# Shaping a minibinder for a DUF2493 protein

A tryptophan, with its broad indole ring, sits on a strand of the target, a DUF2493 domain-containing protein from unclassified Caudoviricetes. A 76-residue minibinder meets this region with its second helix and third strand.

Target: MVKVKKAKYKRIIVAGGRDFGNYKLACKEIRKFAKELGIPLDELEVACGMAPGADNMGWNFGREFLDNRVKEMPADWENLDVENCVVGYRKGGEPYNKLAGMNRNRDMADTKRVVGVLCFWDGKSTGTQNMMKLAVDRRKTMKLKVVYYDKRQKKCGAPCTGKPSKTIFGKRK

Starting binder: MKEEKIEFLINSKESLEEVQEKAFKEFKKETDSDDEEFKELLEILKELKEFAIKGRGDMTIIFDKKNFTFTFNYEN

Predicted complex (target, then binder):
Amino acid sequence: MVKVKKAKYKRIIVAGGRDFGNYKLACKEIRKFAKELGIPLDELEVACGMAPGADNMGWNFGREFLDNRVKEMPADWENLDVENCVVGYRKGGEPYNKLAGMNRNRDMADTKRVVGVLCFWDGKSTGTQNMMKLAVDRRKTMKLKVVYYDKRQKKCGAPCTGKPSKTIFGKRK
Amino acid sequence: MKEEKIEFLINSKESLEEVQEKAFKEFKKETDSDDEEFKELLEILKELKEFAIKGRGDMTIIFDKKNFTFTFNYEN
Repeated sequence: MVKVKKAKYKRIIVAGGRDFGNYKLACKEIRKFAKELGIPLDELEVACGMAPGADNMGWNFGREFLDNRVKEMPADWENLDVENCVVGYRKGGEPYNKLAGMNRNRDMADTKRVVGVLCFWDGKSTGTQNMMKLAVDRRKTMKLKVVYYDKRQKKCGAPCTGKPSKTIFGKRK
Repeated sequence: MKEEKIEFLINSKESLEEVQEKAFKEFKKETDSDDEEFKELLEILKELKEFAIKGRGDMTIIFDKKNFTFTFNYEN
């Protein structure tokens, strides 16, 4: 038995390169994509990973403009006790699951109410390409939009910390 | 649109050469962008065409000159 009594938010996944750092552009593109999908901002939520770059941009947008409607989807790199696991080793010898990022992307695409995936892609990131493929595989229910960027849009983004950063972008209206 | 944008369609059934020729015509016709910008587009199209073939869909590419970004809307 399934009861749907909560707000009917529609979800956009924001993903992309770890070095994408143009928050003004990210905000513009999220708003445009929501409009193309017919979603008013007060009915929108964002799902994103917790890496620097595009994930951080989506996270900050949701916290700044969407009343904190952000579904945080971190990859569980250190958990090796999962079905889809290929063990890799960091320089210090620490083991990790090479597939954790891909597992997280699949889980995120499979969350409820996803209607769109917005990717910021440098043309090279295989993690971003994986997210794009997952969206295409699910094209009956979600649309894919990709924003390719070059070095002009790169900078080190801060990791998501659970609190909005006002010093990076200030307040919006 | 009021932005400085160039739009063209990548058909999933076209060869890479056909896509690149189409992109060349639209890109040169609609912009003063230099050869470096076009070379970057060609590299992106190579990756996207392979992606489009595997996904069996069409893609609309929009070049935003102001931000130097290429947007890909996957359709089907």

Structures and outcomes here are computed from modelled interfaces, not measured. Each variant is compared with the parent, the best design so far. Replacements are always in the binder; the partners they touch belong to the target.

## Variant 1

Binder Asp64 grazes target Lys28, while Phe72 and Tyr74 on the third strand form backbone hydrogen bonds with Val146 and Leu144 and rest against them. What follows from Asp64 to Gly, Phe72 to Lys and Tyr74 to Ile?

Result: Predicted binding is weaker, and no reliable complex emerges. Removing aromatic rings from the paired strand may be responsible, though the replacements cannot be separated.

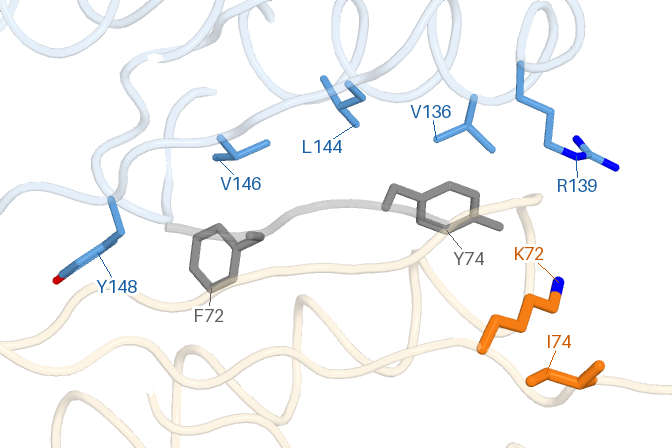
Phe72 to Lys and Tyr74 to Ile, overlaid on the parent's pose near Leu144 and Val146, with old side chains gray, new ones orange and target residues blue. Here and below, any dashes link polar atoms that lie close in one sampled model; some don't hold up in repeat predictions, and the text doesn't count them.

## Variant 2

Helical Ile44 touches Tyr148, Phe68 lies against Asp150 and Arg152, and Phe72 covers Val146. How does the binder fare with Ile44 to Thr, Phe68 to Gly and Phe72 to Leu?

Result: Predicted binding is much weaker, with the binder's placement uncertain. Every replacement removes nonpolar surface, which plausibly adds up.

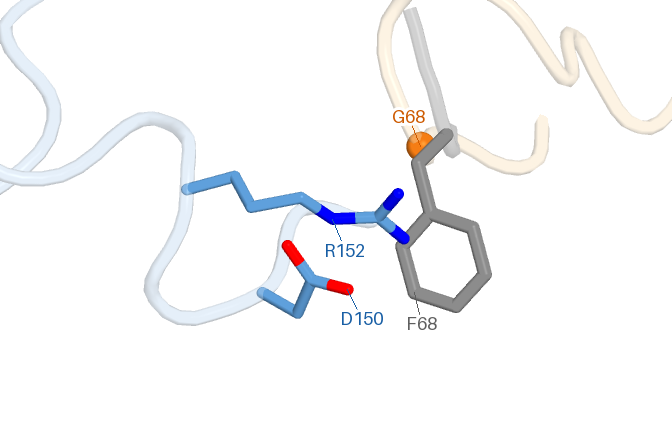
Phe68 to Gly beside target Asp150 and Arg152.

## Variant 3

Thr69, on the third strand, touches Val147. What does Thr69 to Leu do alone?

Result: The model gives weaker predicted binding and no dependable pose. Threonine branches at its beta carbon, a shape that favors strands; leucine branches farther out and may fit less well.

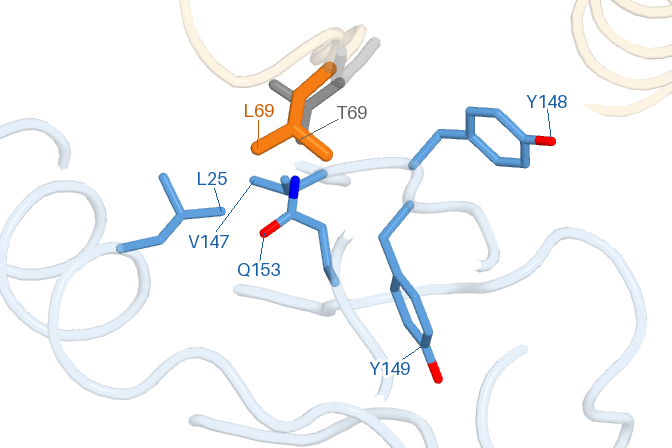
Thr69 to Leu near target Val147, Tyr149 and Gln153.

## Variant 4

Helical Glu47 rests on Trp121, loop residue Gly57 has no lasting partner, and Glu75 brushes Lys143. What comes of Glu47 to Thr, Gly57 to Tyr and Glu75 to Lys?

Result: Predicted binding is much stronger, and this variant becomes the parent. Thr47 touches Trp121 and Gln129, Tyr57 lies against Val136 and Arg139, and Lys75 makes no regular contact. Binder Ile44 also reaches Trp121. Removing a charge beside the indole and adding a ring in the loop could both help.

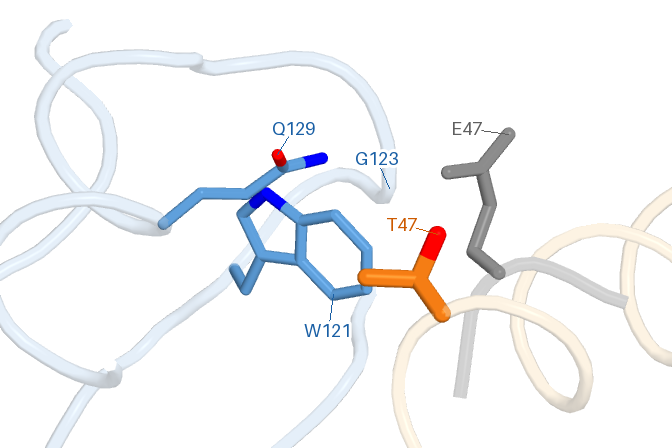
Glu47 to Thr near target Trp121 and Gln129.

## Variant 5

Thr47 touches Trp121 and Gln129, Phe72 pairs with the Val146 backbone, and Tyr74 contacts Leu144. What happens with Thr47 to Tyr, Phe72 to Asp and Tyr74 to Ala?

Result: Predicted binding becomes much weaker, and docking is unreliable. The strand trades its rings for a charge and a methyl group, probably poor partners for valine and leucine. Tyr47 might also crowd Trp121.

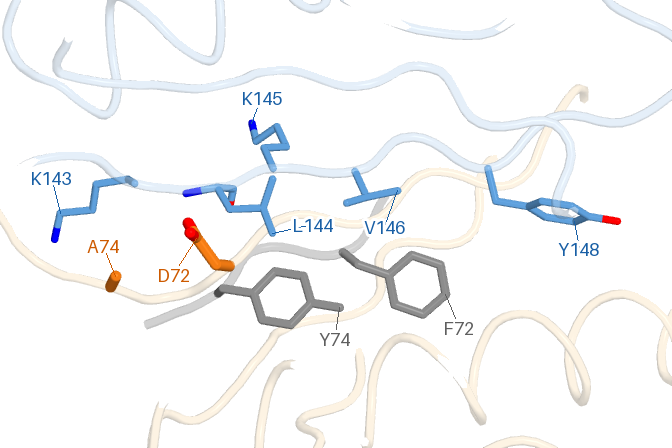
Phe72 to Asp and Tyr74 to Ala, overlaid on the parent's pose near target Leu144 and Val146.

## Variant 6

Helical Phe51 spans Met132, Lys133 and Val136; Phe68 touches Arg152; Thr69 meets Val147, Tyr149 and Gln153. What is the effect of Phe51 to Ile, Phe68 to Gly and Thr69 to Leu?

Result: Much weaker binding is predicted. Ile51 keeps only Met132, Gly68 scarcely reaches the target's loop, and Leu69 exchanges Val147 for target Leu25. Lost aromatic coverage probably compounds the cost of Leu69 seen earlier.

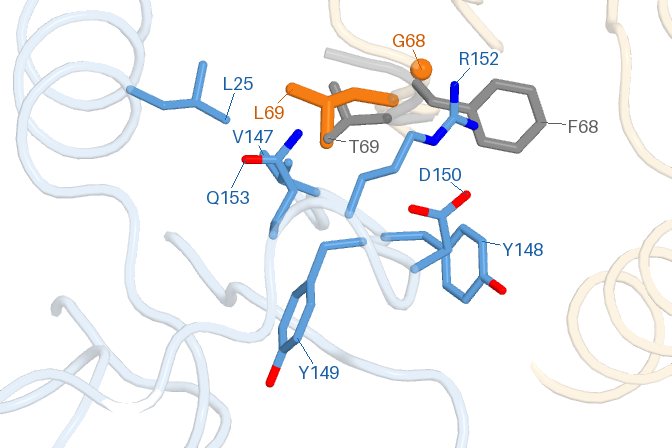
Thr69 to Leu and Phe68 to Gly near target Leu25, Tyr149, Arg152 and Gln153.

## Variant 7

Ile44 contacts Trp121, Gly123 and Tyr148; Tyr57 covers Val136 and Arg139; Phe72 pairs with Val146. Where do Ile44 to Leu, Tyr57 to Lys and Phe72 to Asn lead?

Result: Predicted binding is far weaker. Leu44 loses Gly123, and Lys57 disengages, perhaps repelled by Arg139. Asn72 hydrogen-bonds to the Leu144 and Val146 backbone, but these polar contacts apparently cannot offset the losses.

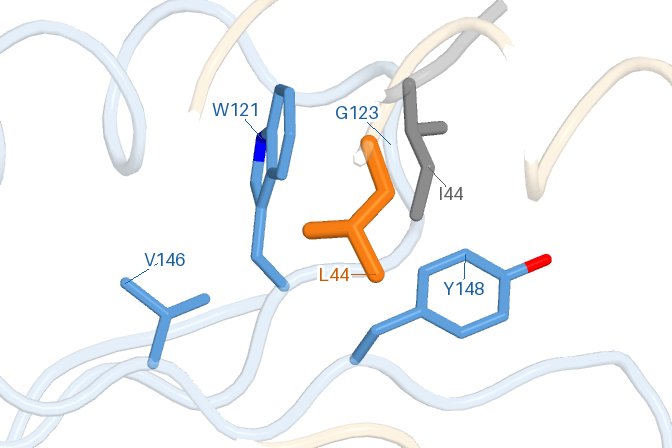
Ile44 to Leu near target Trp121, Gly123 and Tyr148.

## Variant 8

Helical Leu48 touches Trp121 and Val146, Thr69 meets Val147, Tyr149 and Gln153, and Tyr74 contacts Leu144. What do Leu48 to Phe, Thr69 to Val and Tyr74 to Phe bring?

Result: Predicted binding is stronger, making this the parent. Phe48 keeps both partners, Val69 touches Gln153, and Phe74 rests on Leu144 with a backbone hydrogen bond. Binder Leu41 and Phe72 gain contact with Tyr148. A larger ring at 48 and fewer hydroxyls may jointly improve the nonpolar fit, while valine preserves beta branching.

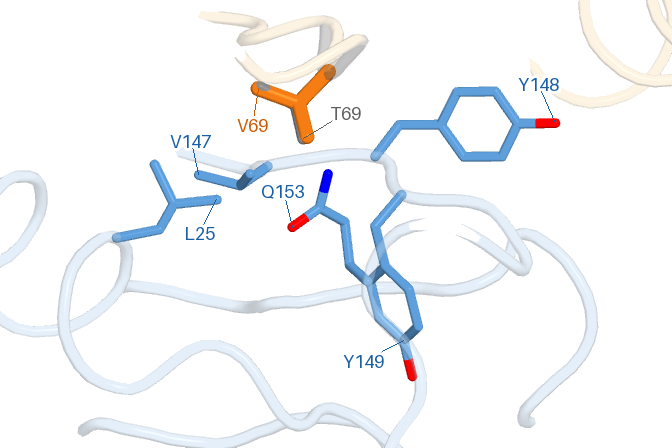
Thr69 to Val near target Val147, Tyr149 and Gln153.

## Variant 9

Thr47 touches Trp121 and Gln129, loop residue Asn67 makes a backbone hydrogen bond to Gln153, and Phe70 both pairs with and leans on Tyr148. How do Thr47 to Ile, Asn67 to His and Phe70 to Leu compare?

Result: The variant's predicted binding is much weaker. Ile47 loses Gln129, His67 adds target Leu25, and Leu70 retains its contacts, though binder Leu41 leaves Tyr148. Leucine may cover that tyrosine less well than a ring does.

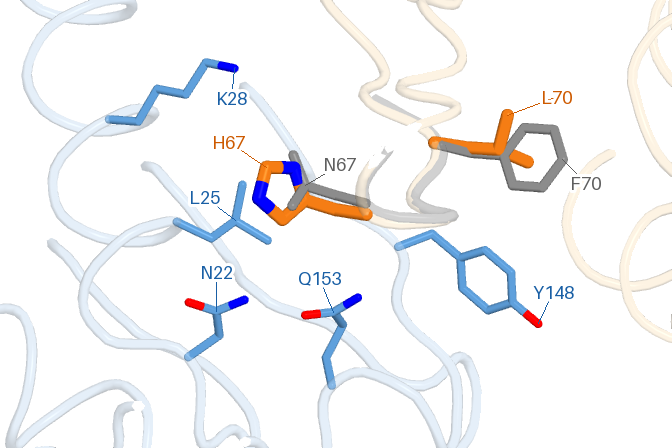
Asn67 to His and Phe70 to Leu near target Leu25, Tyr148 and Gln153.

## Variant 10

In the helix, Leu41 touches Tyr148, and Lys54 lies on Val136 while forming a salt bridge with Asp137. Phe74 pairs with Leu144. What follows from Leu41 to Met, Lys54 to Arg and Phe74 to Trp?

Result: Binding is predicted to be weaker. Met41 keeps Tyr148, and Arg54 keeps the salt bridge but leaves Val136. Trp74 adds Val146 yet loses its backbone bond, suggesting that its bulk disturbs strand pairing.

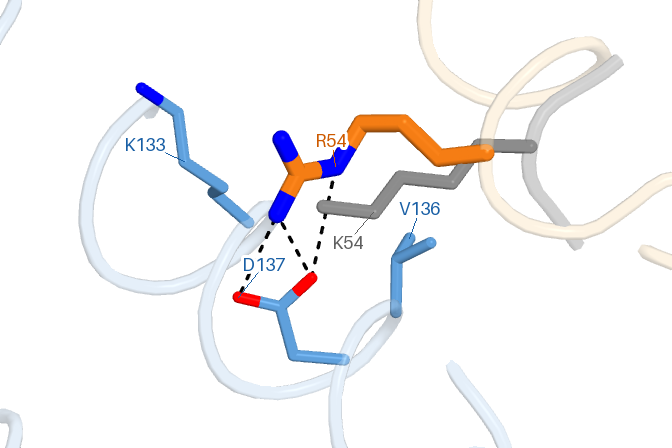
Lys54 to Arg near target Val136 and Asp137.

## Variant 11

Thr71, on the third strand, lies against Lys145. What does Thr71 to Ile do alone?

Result: Predicted binding is stronger, and the replacement passes into the parent. Ile71 still touches Lys145, and binder Asn67 gains target Leu25. Isoleucine keeps the beta branch and probably offers a better nonpolar surface to the lysine's hydrocarbon stem.

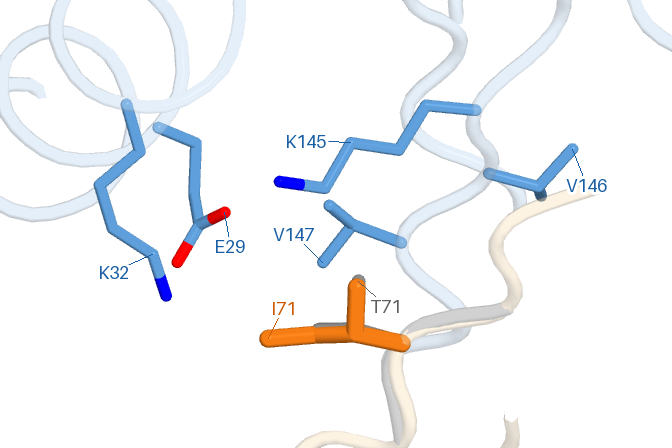
Thr71 to Ile near target Lys145 and Val147.

## Variant 12

The binder's own Lys28, in its first helix, has no regular partner. Val69 now touches target Leu25, Val147, Tyr149 and Gln153, and Phe70 leans on Tyr148. What comes of Lys28 to Leu, Val69 to Leu and Phe70 to Ser?

Result: Predicted binding is much weaker, without a trustworthy pose. Losing the beta branch at 69 and the ring at 70 likely undermines the strand.

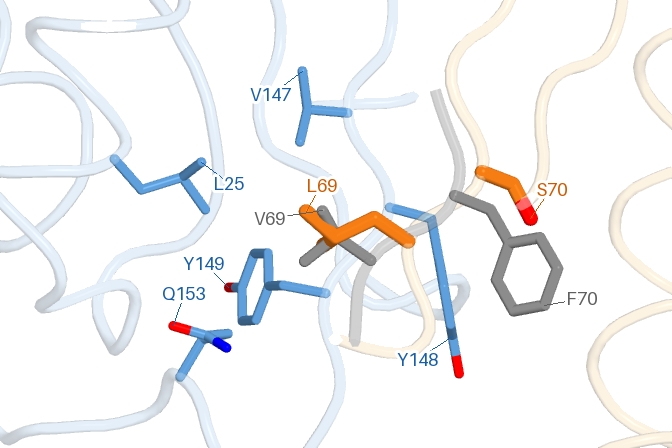
Val69 to Leu and Phe70 to Ser near target Val147, Tyr148 and Tyr149.

## Variant 13

Binder Glu4 sits in a loop without a partner, while Phe70 and Phe74 pair with and touch Tyr148 and Leu144. What happens with Glu4 to Asp, Phe70 to Ser and Phe74 to Tyr?

Result: Far weaker binding is predicted. Asp4 stays unengaged, Ser70 keeps its contacts, and Tyr74 loses the backbone bond. Since earlier parents carried Tyr74, suspicion falls mainly on serine, which can bury little of Tyr148.

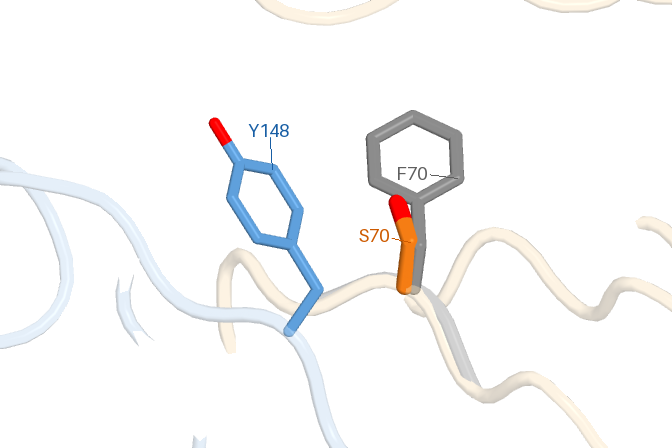
Phe70 to Ser beside target Tyr148.

## Variant 14

Binder Met1 has no lasting contact, helical Gly55 skims Val136 and Arg139, and Ile71 touches Lys145. What is the effect of Met1 to Leu, Gly55 to His and Ile71 to Met?

Result: Predicted binding is weaker. Leu1 remains free, His55 engages Val136 and Arg139, and Met71 adds target Glu29 and Val147. However, binder Leu41 leaves Tyr148 and Ile44 leaves Trp121, so the new contacts may come at the expense of the helix's seating.

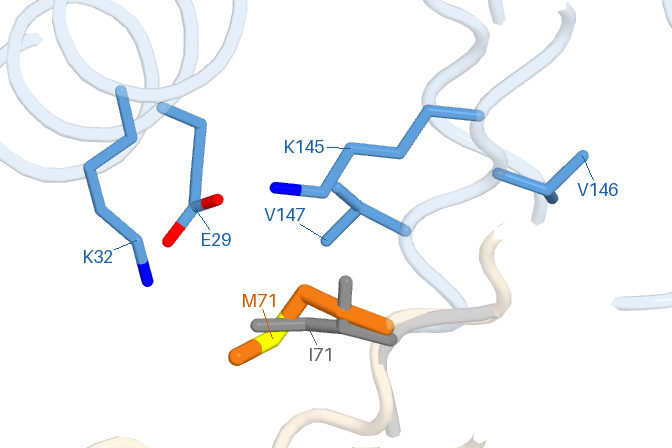
Ile71 to Met near target Glu29, Lys145 and Val147.

## Variant 15

Leu16, in the binder's first helix, makes no regular target contact. What does Leu16 to Trp do?

Result: Predicted binding is essentially unchanged, and the parent stays. Trp16 also finds no partner, presumably because it lies away from the interface.

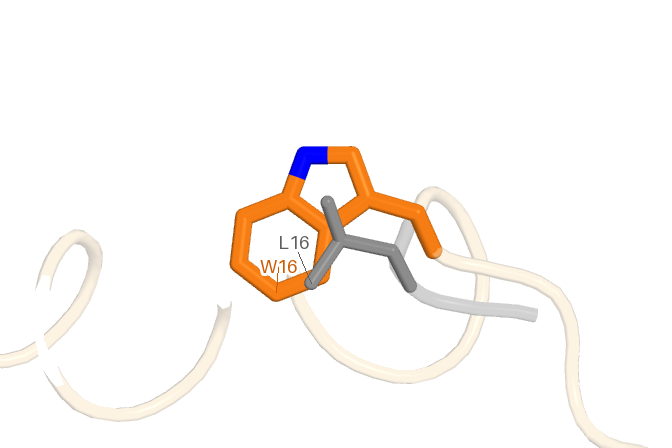
Leu16 to Trp, with no target residue close enough to draw.

## Variant 16

Leu41 and Phe70 both touch Tyr148, and Ile71 meets Lys145. How does the binder fare with Leu41 to Ala, Phe70 to His and Ile71 to Val?

Result: Predicted binding turns much weaker. Ala41 hardly reaches Tyr148, His70 keeps its contacts, and Val71 adds Val147. A shorter side chain and a more polar ring probably leave Tyr148 less well covered.

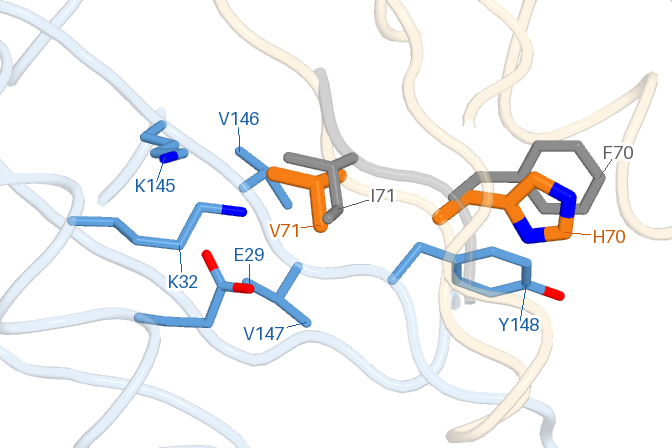
Phe70 to His and Ile71 to Val near target Lys145, Val147 and Tyr148.

## Variant 17

Phe74 rests on Leu144 and hydrogen-bonds to its backbone. What does Phe74 to Arg do alone?

Result: Predicted binding is much weaker, and the model cannot place the binder with confidence. A flexible, charged side chain seems a poor substitute for a nonpolar ring beside leucine, especially with target Lys143 and Lys145 on the same strand.

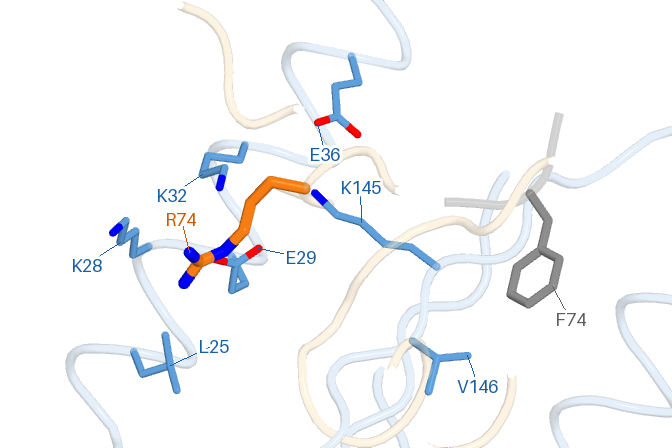
Phe74 to Arg, overlaid on the parent's pose, with target Lys32, Glu36, Lys145 and Val146.

## Variant 18

Gly55 skims Val136 and Arg139, loop residue Arg56 has no lasting partner, and Asn67 contacts target Leu25 and Gln153. What follows from Gly55 to Ala, Arg56 to Glu and Asn67 to Asp?

Result: Weaker binding is predicted. Ala55 touches Arg139, Glu56 stays unengaged, and Asp67 adds a salt bridge with target Lys28. Binder Lys54 comes near like-charged Lys133, but the contacts do not clearly explain the decline.

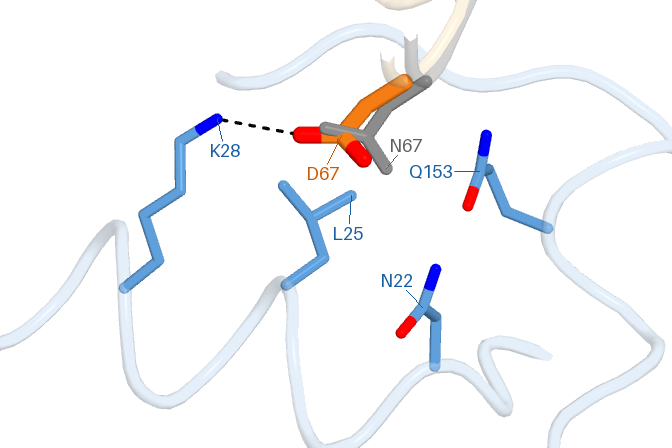
Asn67 to Asp near target Leu25, Lys28 and Gln153.

## What this target wants

The best design is variant 11, which also carries the replacements from variants 4 and 8. Its modelled interface is confident, and its predicted binding is much stronger than the starting binder's.

Final binder: MKEEKIEFLINSKESLEEVQEKAFKEFKKETDSDDEEFKELLEILKTFKEFAIKGRYDMTIIFDKKNFVFIFNFKN

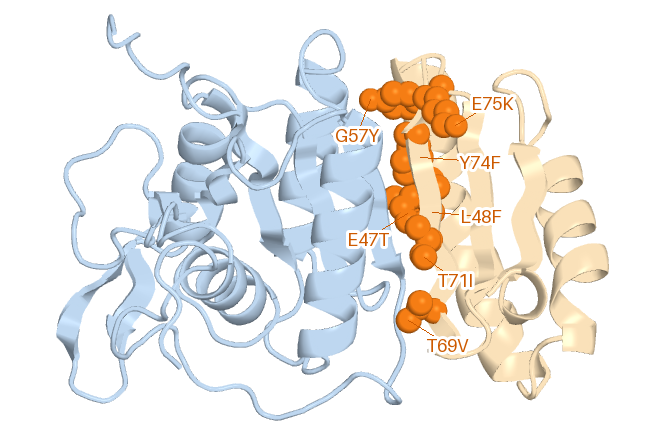
The final complex, with the target pale blue, the binder pale orange and side chains that differ from the start as orange spheres.

The predictions favor a binder strand paired with target Leu144, Val146 and Tyr148, with phenylalanines at 70, 72 and 74, Phe68 against Arg152, and nonpolar, beta-branched Val69 and Ile71 in between. On the helix, they favor Leu41, Ile44, Thr47 and Phe48 around target Tyr148 and Trp121, then Phe51 and loop residue Tyr57 near Val136, with Lys54 reaching Asp137.

They disfavor leucine at 69, arginine at 74, and small or polar substitutes for the strand's rings. An added salt bridge or hydrogen bond does not guarantee a gain. Only the replacements at 16, 69, 71 and 74 include single tests, so the other preferences are inferred from combinations.